# Designing a minibinder against a bacterial oxidoreductase

The target is a bacterial oxidoreductase of the short-chain dehydrogenase/reductase family.

Target sequence (possibly one domain): MKSRDNKYTVITGSSSGIGYATAIAFAKRDKNLIVITRRKEKLEALKQEIASINANVEVVIKVCDLSSATNAHSLFDDLENYFIETWINNAGFGHYGSVKDQDLDKIETMLHLNIEALTILSTRYVSKY

Starting binder: SRRRLRLLELVLPEVTEVGGRLVLTLGPMTVVVPDTPDAREAIRDVRREYRRLQRQVRRALRDGRVTRREARRIRRTTARIIELIVDVDDRANR

Predicted structure:
């Protein structure tokens, strides 16, 4: 019998900043994770840290560049066999870590660039379930 | 600067229901969980803390520079919001 106990939380933008911290917090609560960013080495480091913190947590790595809508659709299709109970999207990875080196115009531009792919993922997730 | 503040206000902590799911928007982060009464209750705590974060960010950006103390406060509040999001997930997916 396929178990619903194989439940996952998706976290995009999980290789640094708030996304990374979010992944750690979920792993400490025994949440299996699907972690997504374009920086493979950062995701491998995250998975290794989670394994040292909580060996009971499965971490699935998906390397994906979400700068394009096509990649967002392909990523969602690639996840079709996972039961995803929670989806977390992160954009603007540097904002919360070093605000003094950023201005509002750059923050606005970064939000606009990330919104399309993340909107596609969120819309498809809500539509599937 | 008034325009910049307005843009920060457009990244409001919003909750909408779509297809049996709650979509919680917290600035650059979107969290999608099942719609349950327990999740709705936990989300109120997230929204309260997010409004605190908005005040901290708005104050820190007022003169165009963020001090080290302001940055630490923002990071601490962000960490608390993350823990509250895990609580939302726990209560939504029991």

Every structure and outcome here is a computational prediction, not a laboratory measurement.

## Round 1: V86W

Problem: Binder V86, in helix 2, rests against target A25, F26 and R29. What is the binding consequence of V86W?

Solution: Reduced binding is predicted, so the starting design remains the current lead. The variant cannot be placed reliably, leaving its contacts unknown. Tryptophan is probably too bulky between these helices.

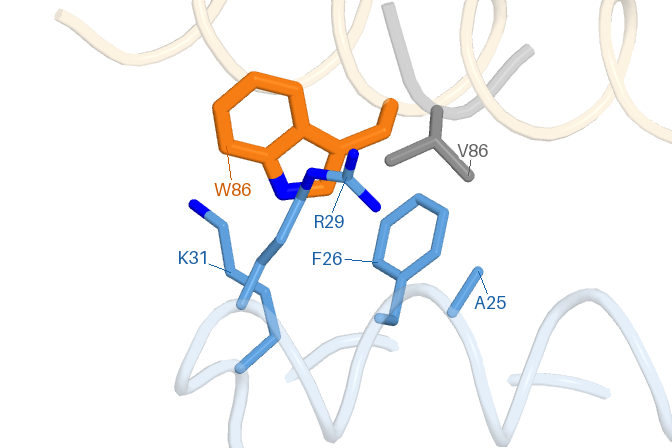
V86W beside target A25, F26, R29 and K31, with the old side chain gray, the new one orange and target residues blue. Throughout, dashed lines are the polar contacts of just the one model drawn; a bond that most other predictions lack is treated as absent in the text.

## Round 2: D89M

Problem: Binder D89, in helix 2, touches target F26, salt-bridges K31, hydrogen-bonds to T86 and lies near the like-charged E85. Is binding preserved, improved or reduced following D89M?

Solution: Greatly reduced, in the prediction, and the change is dropped. No dependable bound arrangement emerges. Losing the salt bridge and hydrogen bond likely outweighs any relief from charge repulsion.

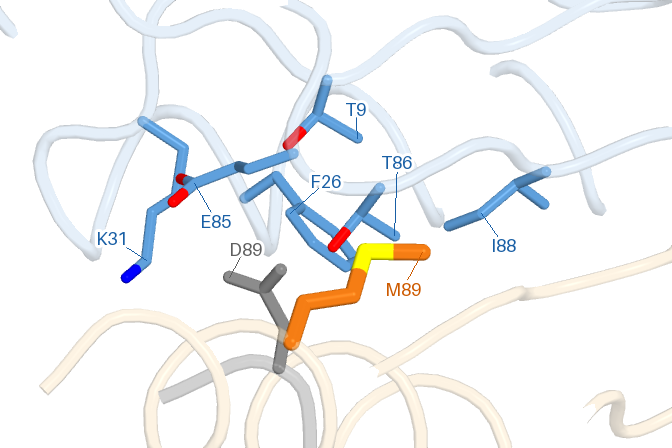
D89M overlaid on the earlier pose, with target T9, F26, K31, E85, T86 and I88.

## Round 3: E83P

Problem: Binder E83, in helix 2, forms a salt bridge with target R29. Would E83P hurt how this binder sticks?

Solution: Yes, it's predicted to hurt, so E83 stays. Proline makes no consistent target contact, and binder P28 loses its packing against target A91. Besides removing the charge, proline may distort the helix.

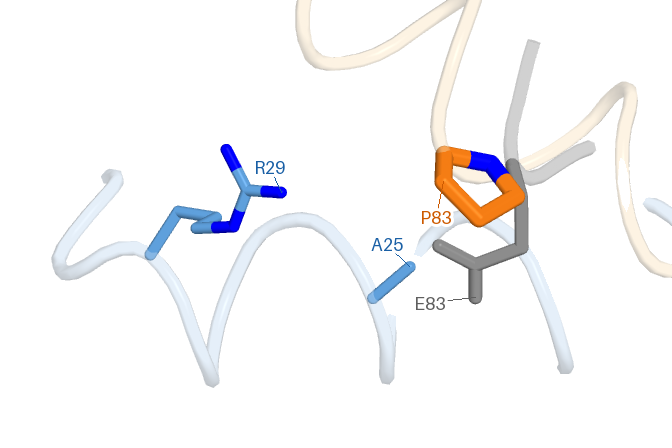
E83P with target A25 and R29.

## Round 4: V23I

Problem: Binder V23, in strand 2, only grazes target V126. In what direction, if any, would V23I move binding?

Solution: Predicted binding stays about level, and the current lead stands. Isoleucine also just brushes V126, suggesting that its extra carbon finds little to bury. Binder R21 loses its hydrogen bond to target E85, and binder P28 its packing against target A91, without evident cost.

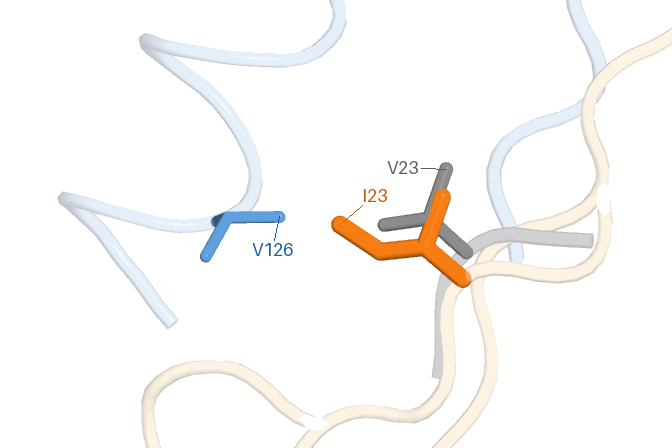
V23I with target V126.

## Round 5: P28G

Problem: Binder P28, in strand 2, sits against target A91, and their backbones share a hydrogen bond. What does P28G mean for binding?

Solution: Weaker predicted binding, so proline remains. Glycine keeps the backbone bond but loses the packing. This position probably benefits from a side chain, and glycine may also loosen the strand.

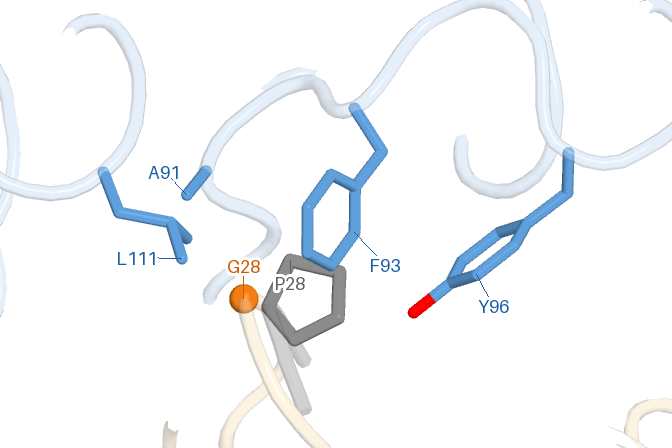
P28G with target A91, F93, Y96 and L111.

## Round 6: R21V

Problem: Binder R21, in strand 2, lies against target Y125 and Y129 and hydrogen-bonds to Y125 and the E85 backbone. Does R21V preserve, improve or reduce binding?

Solution: It reduces modelled binding and is set aside. The variant's placement is uncertain, but short, nonpolar valine cannot supply arginine's side-chain hydrogen bonds, a plausible cause.

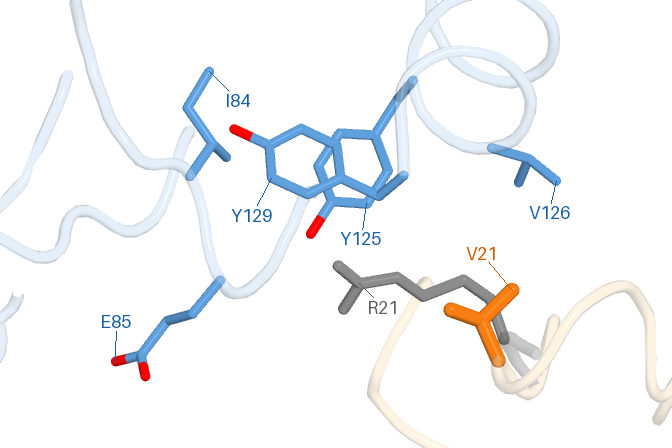
R21V overlaid on the earlier pose, with target I84, E85, Y125, V126 and Y129.

## Round 7: I82L

Problem: Binder I82, in helix 2, nestles against I18, A21 and T22 on a target helix. Would I82L hurt binding?

Solution: Yes, it's expected to, so I82 is retained. The variant has no reliably defined position on the target. Leucine matches isoleucine in size but branches farther out, so shape may matter here.

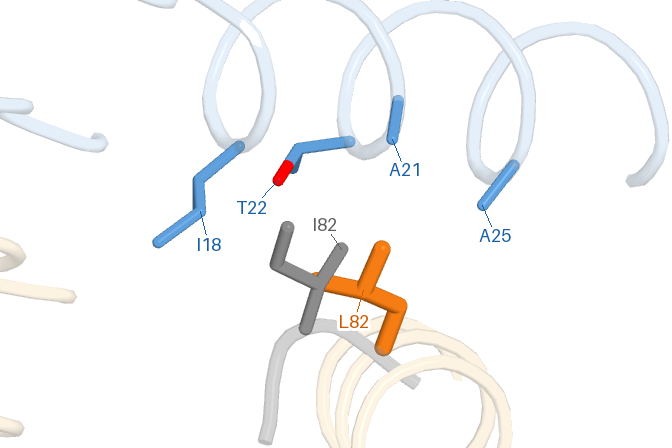
I82L with target I18, A21, T22 and A25.

## Round 8: V32I

Problem: Binder V32, in strand 2, pairs its backbone with target W87 and touches target Y125. Which way, if any, would V32I move binding?

Solution: Sharply upward, by prediction, making this the current lead. Isoleucine keeps both interactions and adds packing against target W87 and S122, although binder I82 loses touch with target I18. The extra carbon appears to fill space between the target's strand and helix.

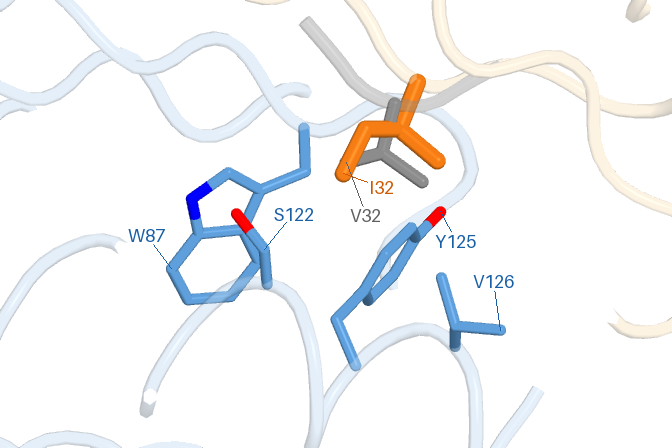
V32I with target W87, S122, Y125 and V126.

## Round 9: N93G

Problem: Binder N93, late in helix 2, contacts target E85 and hydrogen-bonds to T86. What is the consequence of N93G for binding?

Solution: Much weaker computed binding, so the current lead is unchanged. Glycine only skims target K7 and E85. Removing the amide probably frees an anchor, and glycine may also fray the helix end.

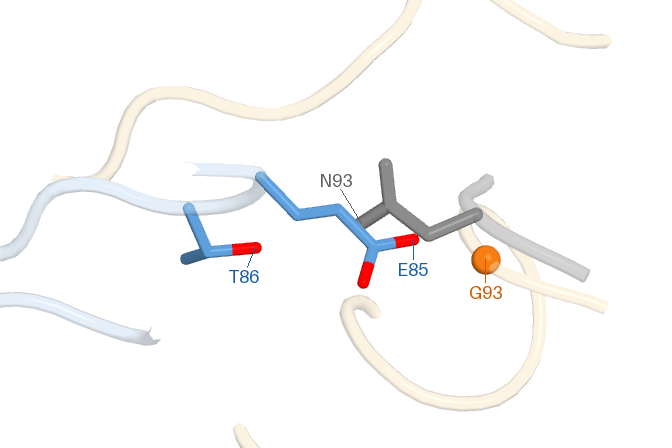
N93G with target E85 and T86.

## Round 10: R21L

Problem: In the current lead, binder R21 leans on target Y125 and hydrogen-bonds to it and to the E85 backbone. Is binding preserved, improved or reduced following R21L?

Solution: Predicted binding is greatly reduced, and arginine stays. Leucine contacts target Y125, V126 and Y129 but forms neither hydrogen bond. Together with R21V, this suggests that nonpolar packing cannot replace those polar links.

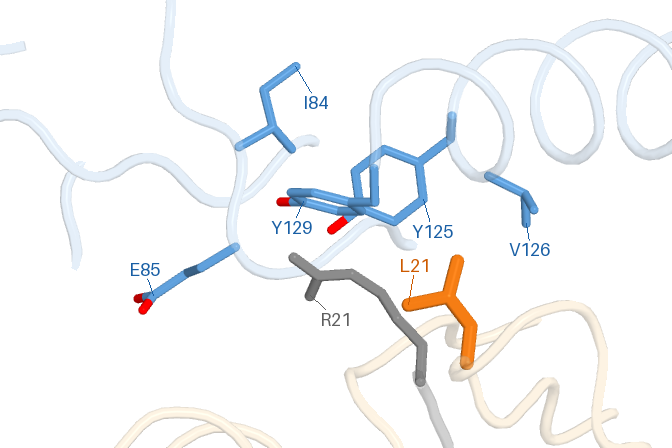
R21L with target I84, E85, Y125, V126 and Y129.

## Round 11: D89E

Problem: Binder D89 still touches target F26, pairs with K31 and hydrogen-bonds to T86, close to E85. Would D89E hurt the binder's hold?

Solution: Yes, it's predicted to hurt badly and is discarded. Glutamate retains those interactions and adds packing against target K31 and T86, while binder V33 loses contact with T86. The contacts hardly explain so large a drop. Since methionine also fares poorly, aspartate's shortness may matter.

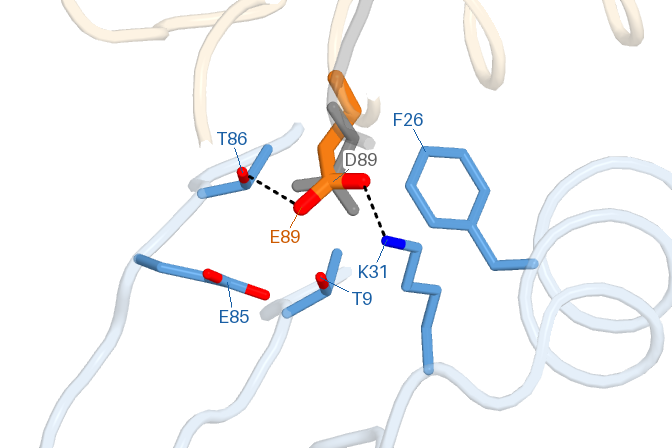
D89E with target T9, F26, K31, E85 and T86.

## Round 12: D90E

Problem: Binder D90, in helix 2, forms salt bridges with target R29 and K31. In what direction, if any, would D90E move binding?

Solution: Upward, as modelled, so D90E joins V32I in the current lead. Glutamate keeps the R29 bridge and loses the one to K31. The contacts alone do not explain the gain, though a longer side chain might meet R29 more comfortably.

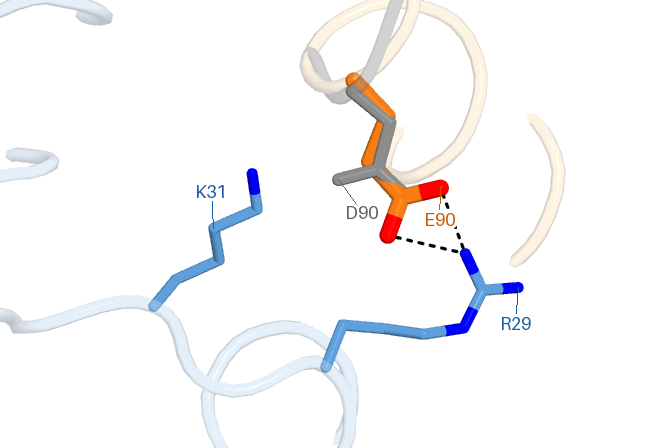
D90E with target R29 and K31.

## Round 13: P28M

Problem: Binder P28 now rests against target F93 while keeping its backbone bond to A91. How does P28M affect binding?

Solution: Predicted binding is essentially unaltered, and proline stays. Methionine keeps both interactions and adds packing against target A91, while binder M29 loses contact with target I18. The gain and loss may cancel.

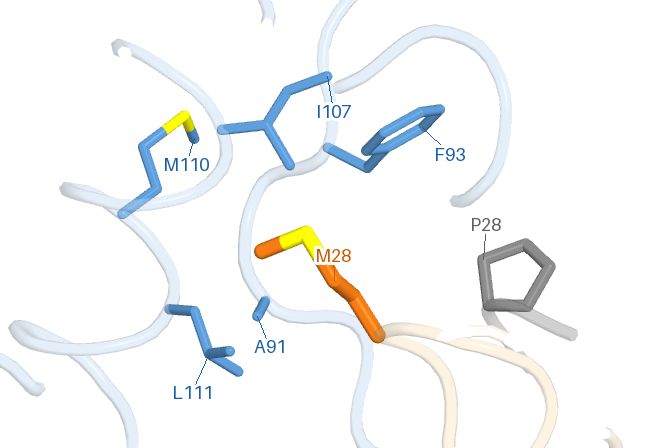
P28M with target A91, F93, I107, M110 and L111.

## Round 14: P28Y

Problem: Binder P28 has the same contacts with target A91 and F93. Is binding preserved, improved or reduced following P28Y?

Solution: Roughly preserved, in the prediction, so the current lead holds. Tyrosine reproduces the backbone bond and F93 contact. Given the glycine and methionine results, having a side chain to pack seems more important than its exact shape.

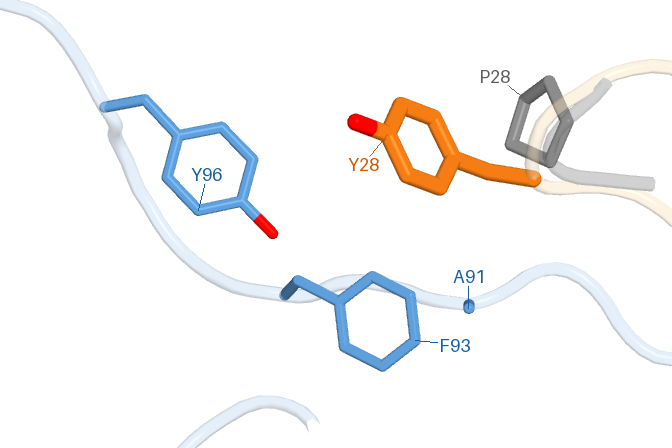
P28Y with target A91, F93 and Y96.

## Round 15: M29W

Problem: Binder M29, in strand 2, fits against target I18, I88 and N90. Would M29W hurt binding?

Solution: Yes, a large loss is predicted, so M29 remains. Tryptophan keeps target I18 and N90 but trades I88 for F93. The binder shifts, adding packing of its I32 against target V126 and its D89 against target T86. The rigid ring probably cannot fit where flexible methionine does.

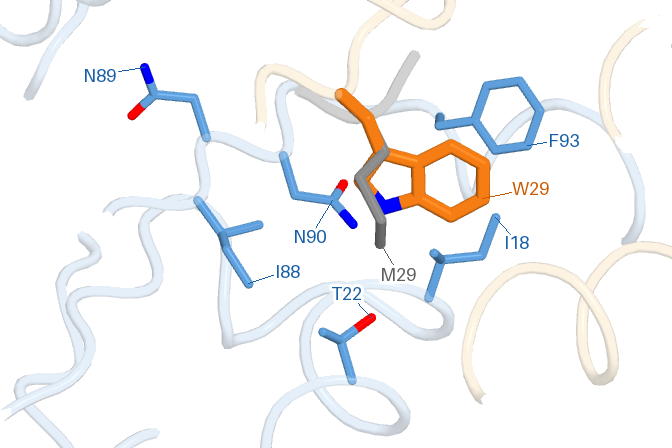
M29W with target I18, T22, I88, N89, N90 and F93.

## Round 16: G27N

Problem: Binder G27, in strand 2, has no lasting contact with the target. Which way, if any, would G27N move binding?

Solution: Predicted binding moves upward, and the change is kept. Asparagine touches target I18 and hydrogen-bonds to N90 and the G92 backbone. The binder repositions: its R3 pairs backbones with target Y129, and its L5 meets target Y125 and V126. Binder V18 and M29 lose contact with target V126 and I18, respectively. The new hydrogen bonds likely help, though the shift may contribute too.

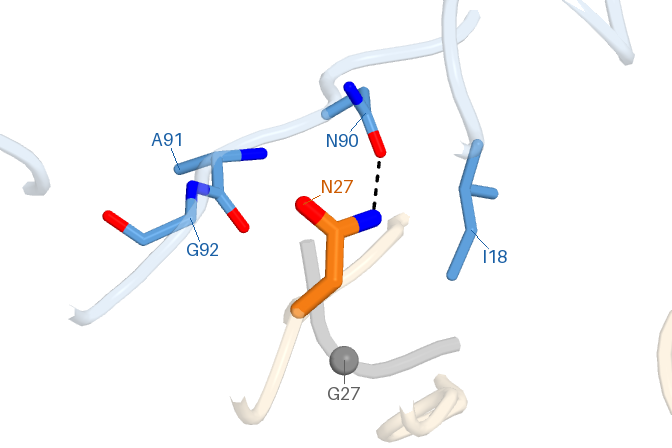
G27N with the old binder overlaid on the new pose, beside target I18, N90, A91 and G92.

## The final design

The best design carries G27N+V32I+D90E. It is predicted to bind far better than the starting design, and its interface is modelled with confidence.

Final binder: SRRRLRLLELVLPEVTEVGGRLVLTLNPMTVIVPDTPDAREAIRDVRREYRRLQRQVRRALRDGRVTRREARRIRRTTARIIELIVDVDERANR

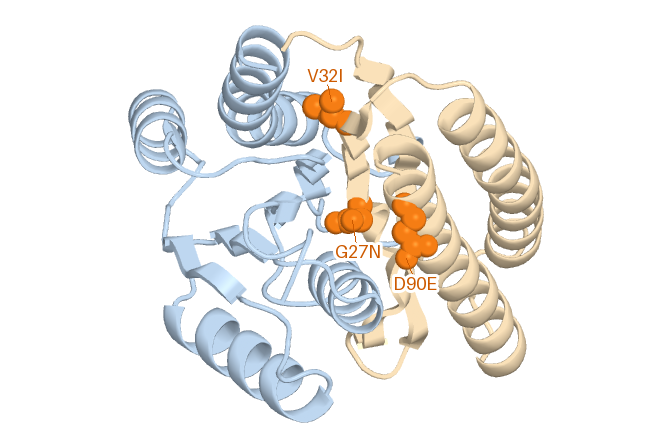
The final complex, with the target pale blue, the binder pale orange and side chains that differ from the start as orange spheres.

## What this target wants from a binder

The predictions favor a binder strand whose positions 28, 30 and 32 pair backbones with target A91, N89 and W87. Along it, they prefer isoleucine over valine at 32, a hydrogen-bonding asparagine at 27 and flexible methionine over tryptophan at 29. Position 28 accepts proline, methionine or tyrosine, but fares worse with glycine.

On binder helix 2, they favor branched, nonpolar I82 and V86 against the target helix, acidic E83 and E90 facing target R29, short D89 beside target K31 and T86, and the N93 amide at target T86. Changes to avoid there are leucine at 82, proline at 83, tryptophan at 86, methionine or glutamate at 89, and glycine at 93.

At binder position 21, the predictions prefer arginine to valine or leucine in the earlier poses, although R21 is not among the final design's contacts.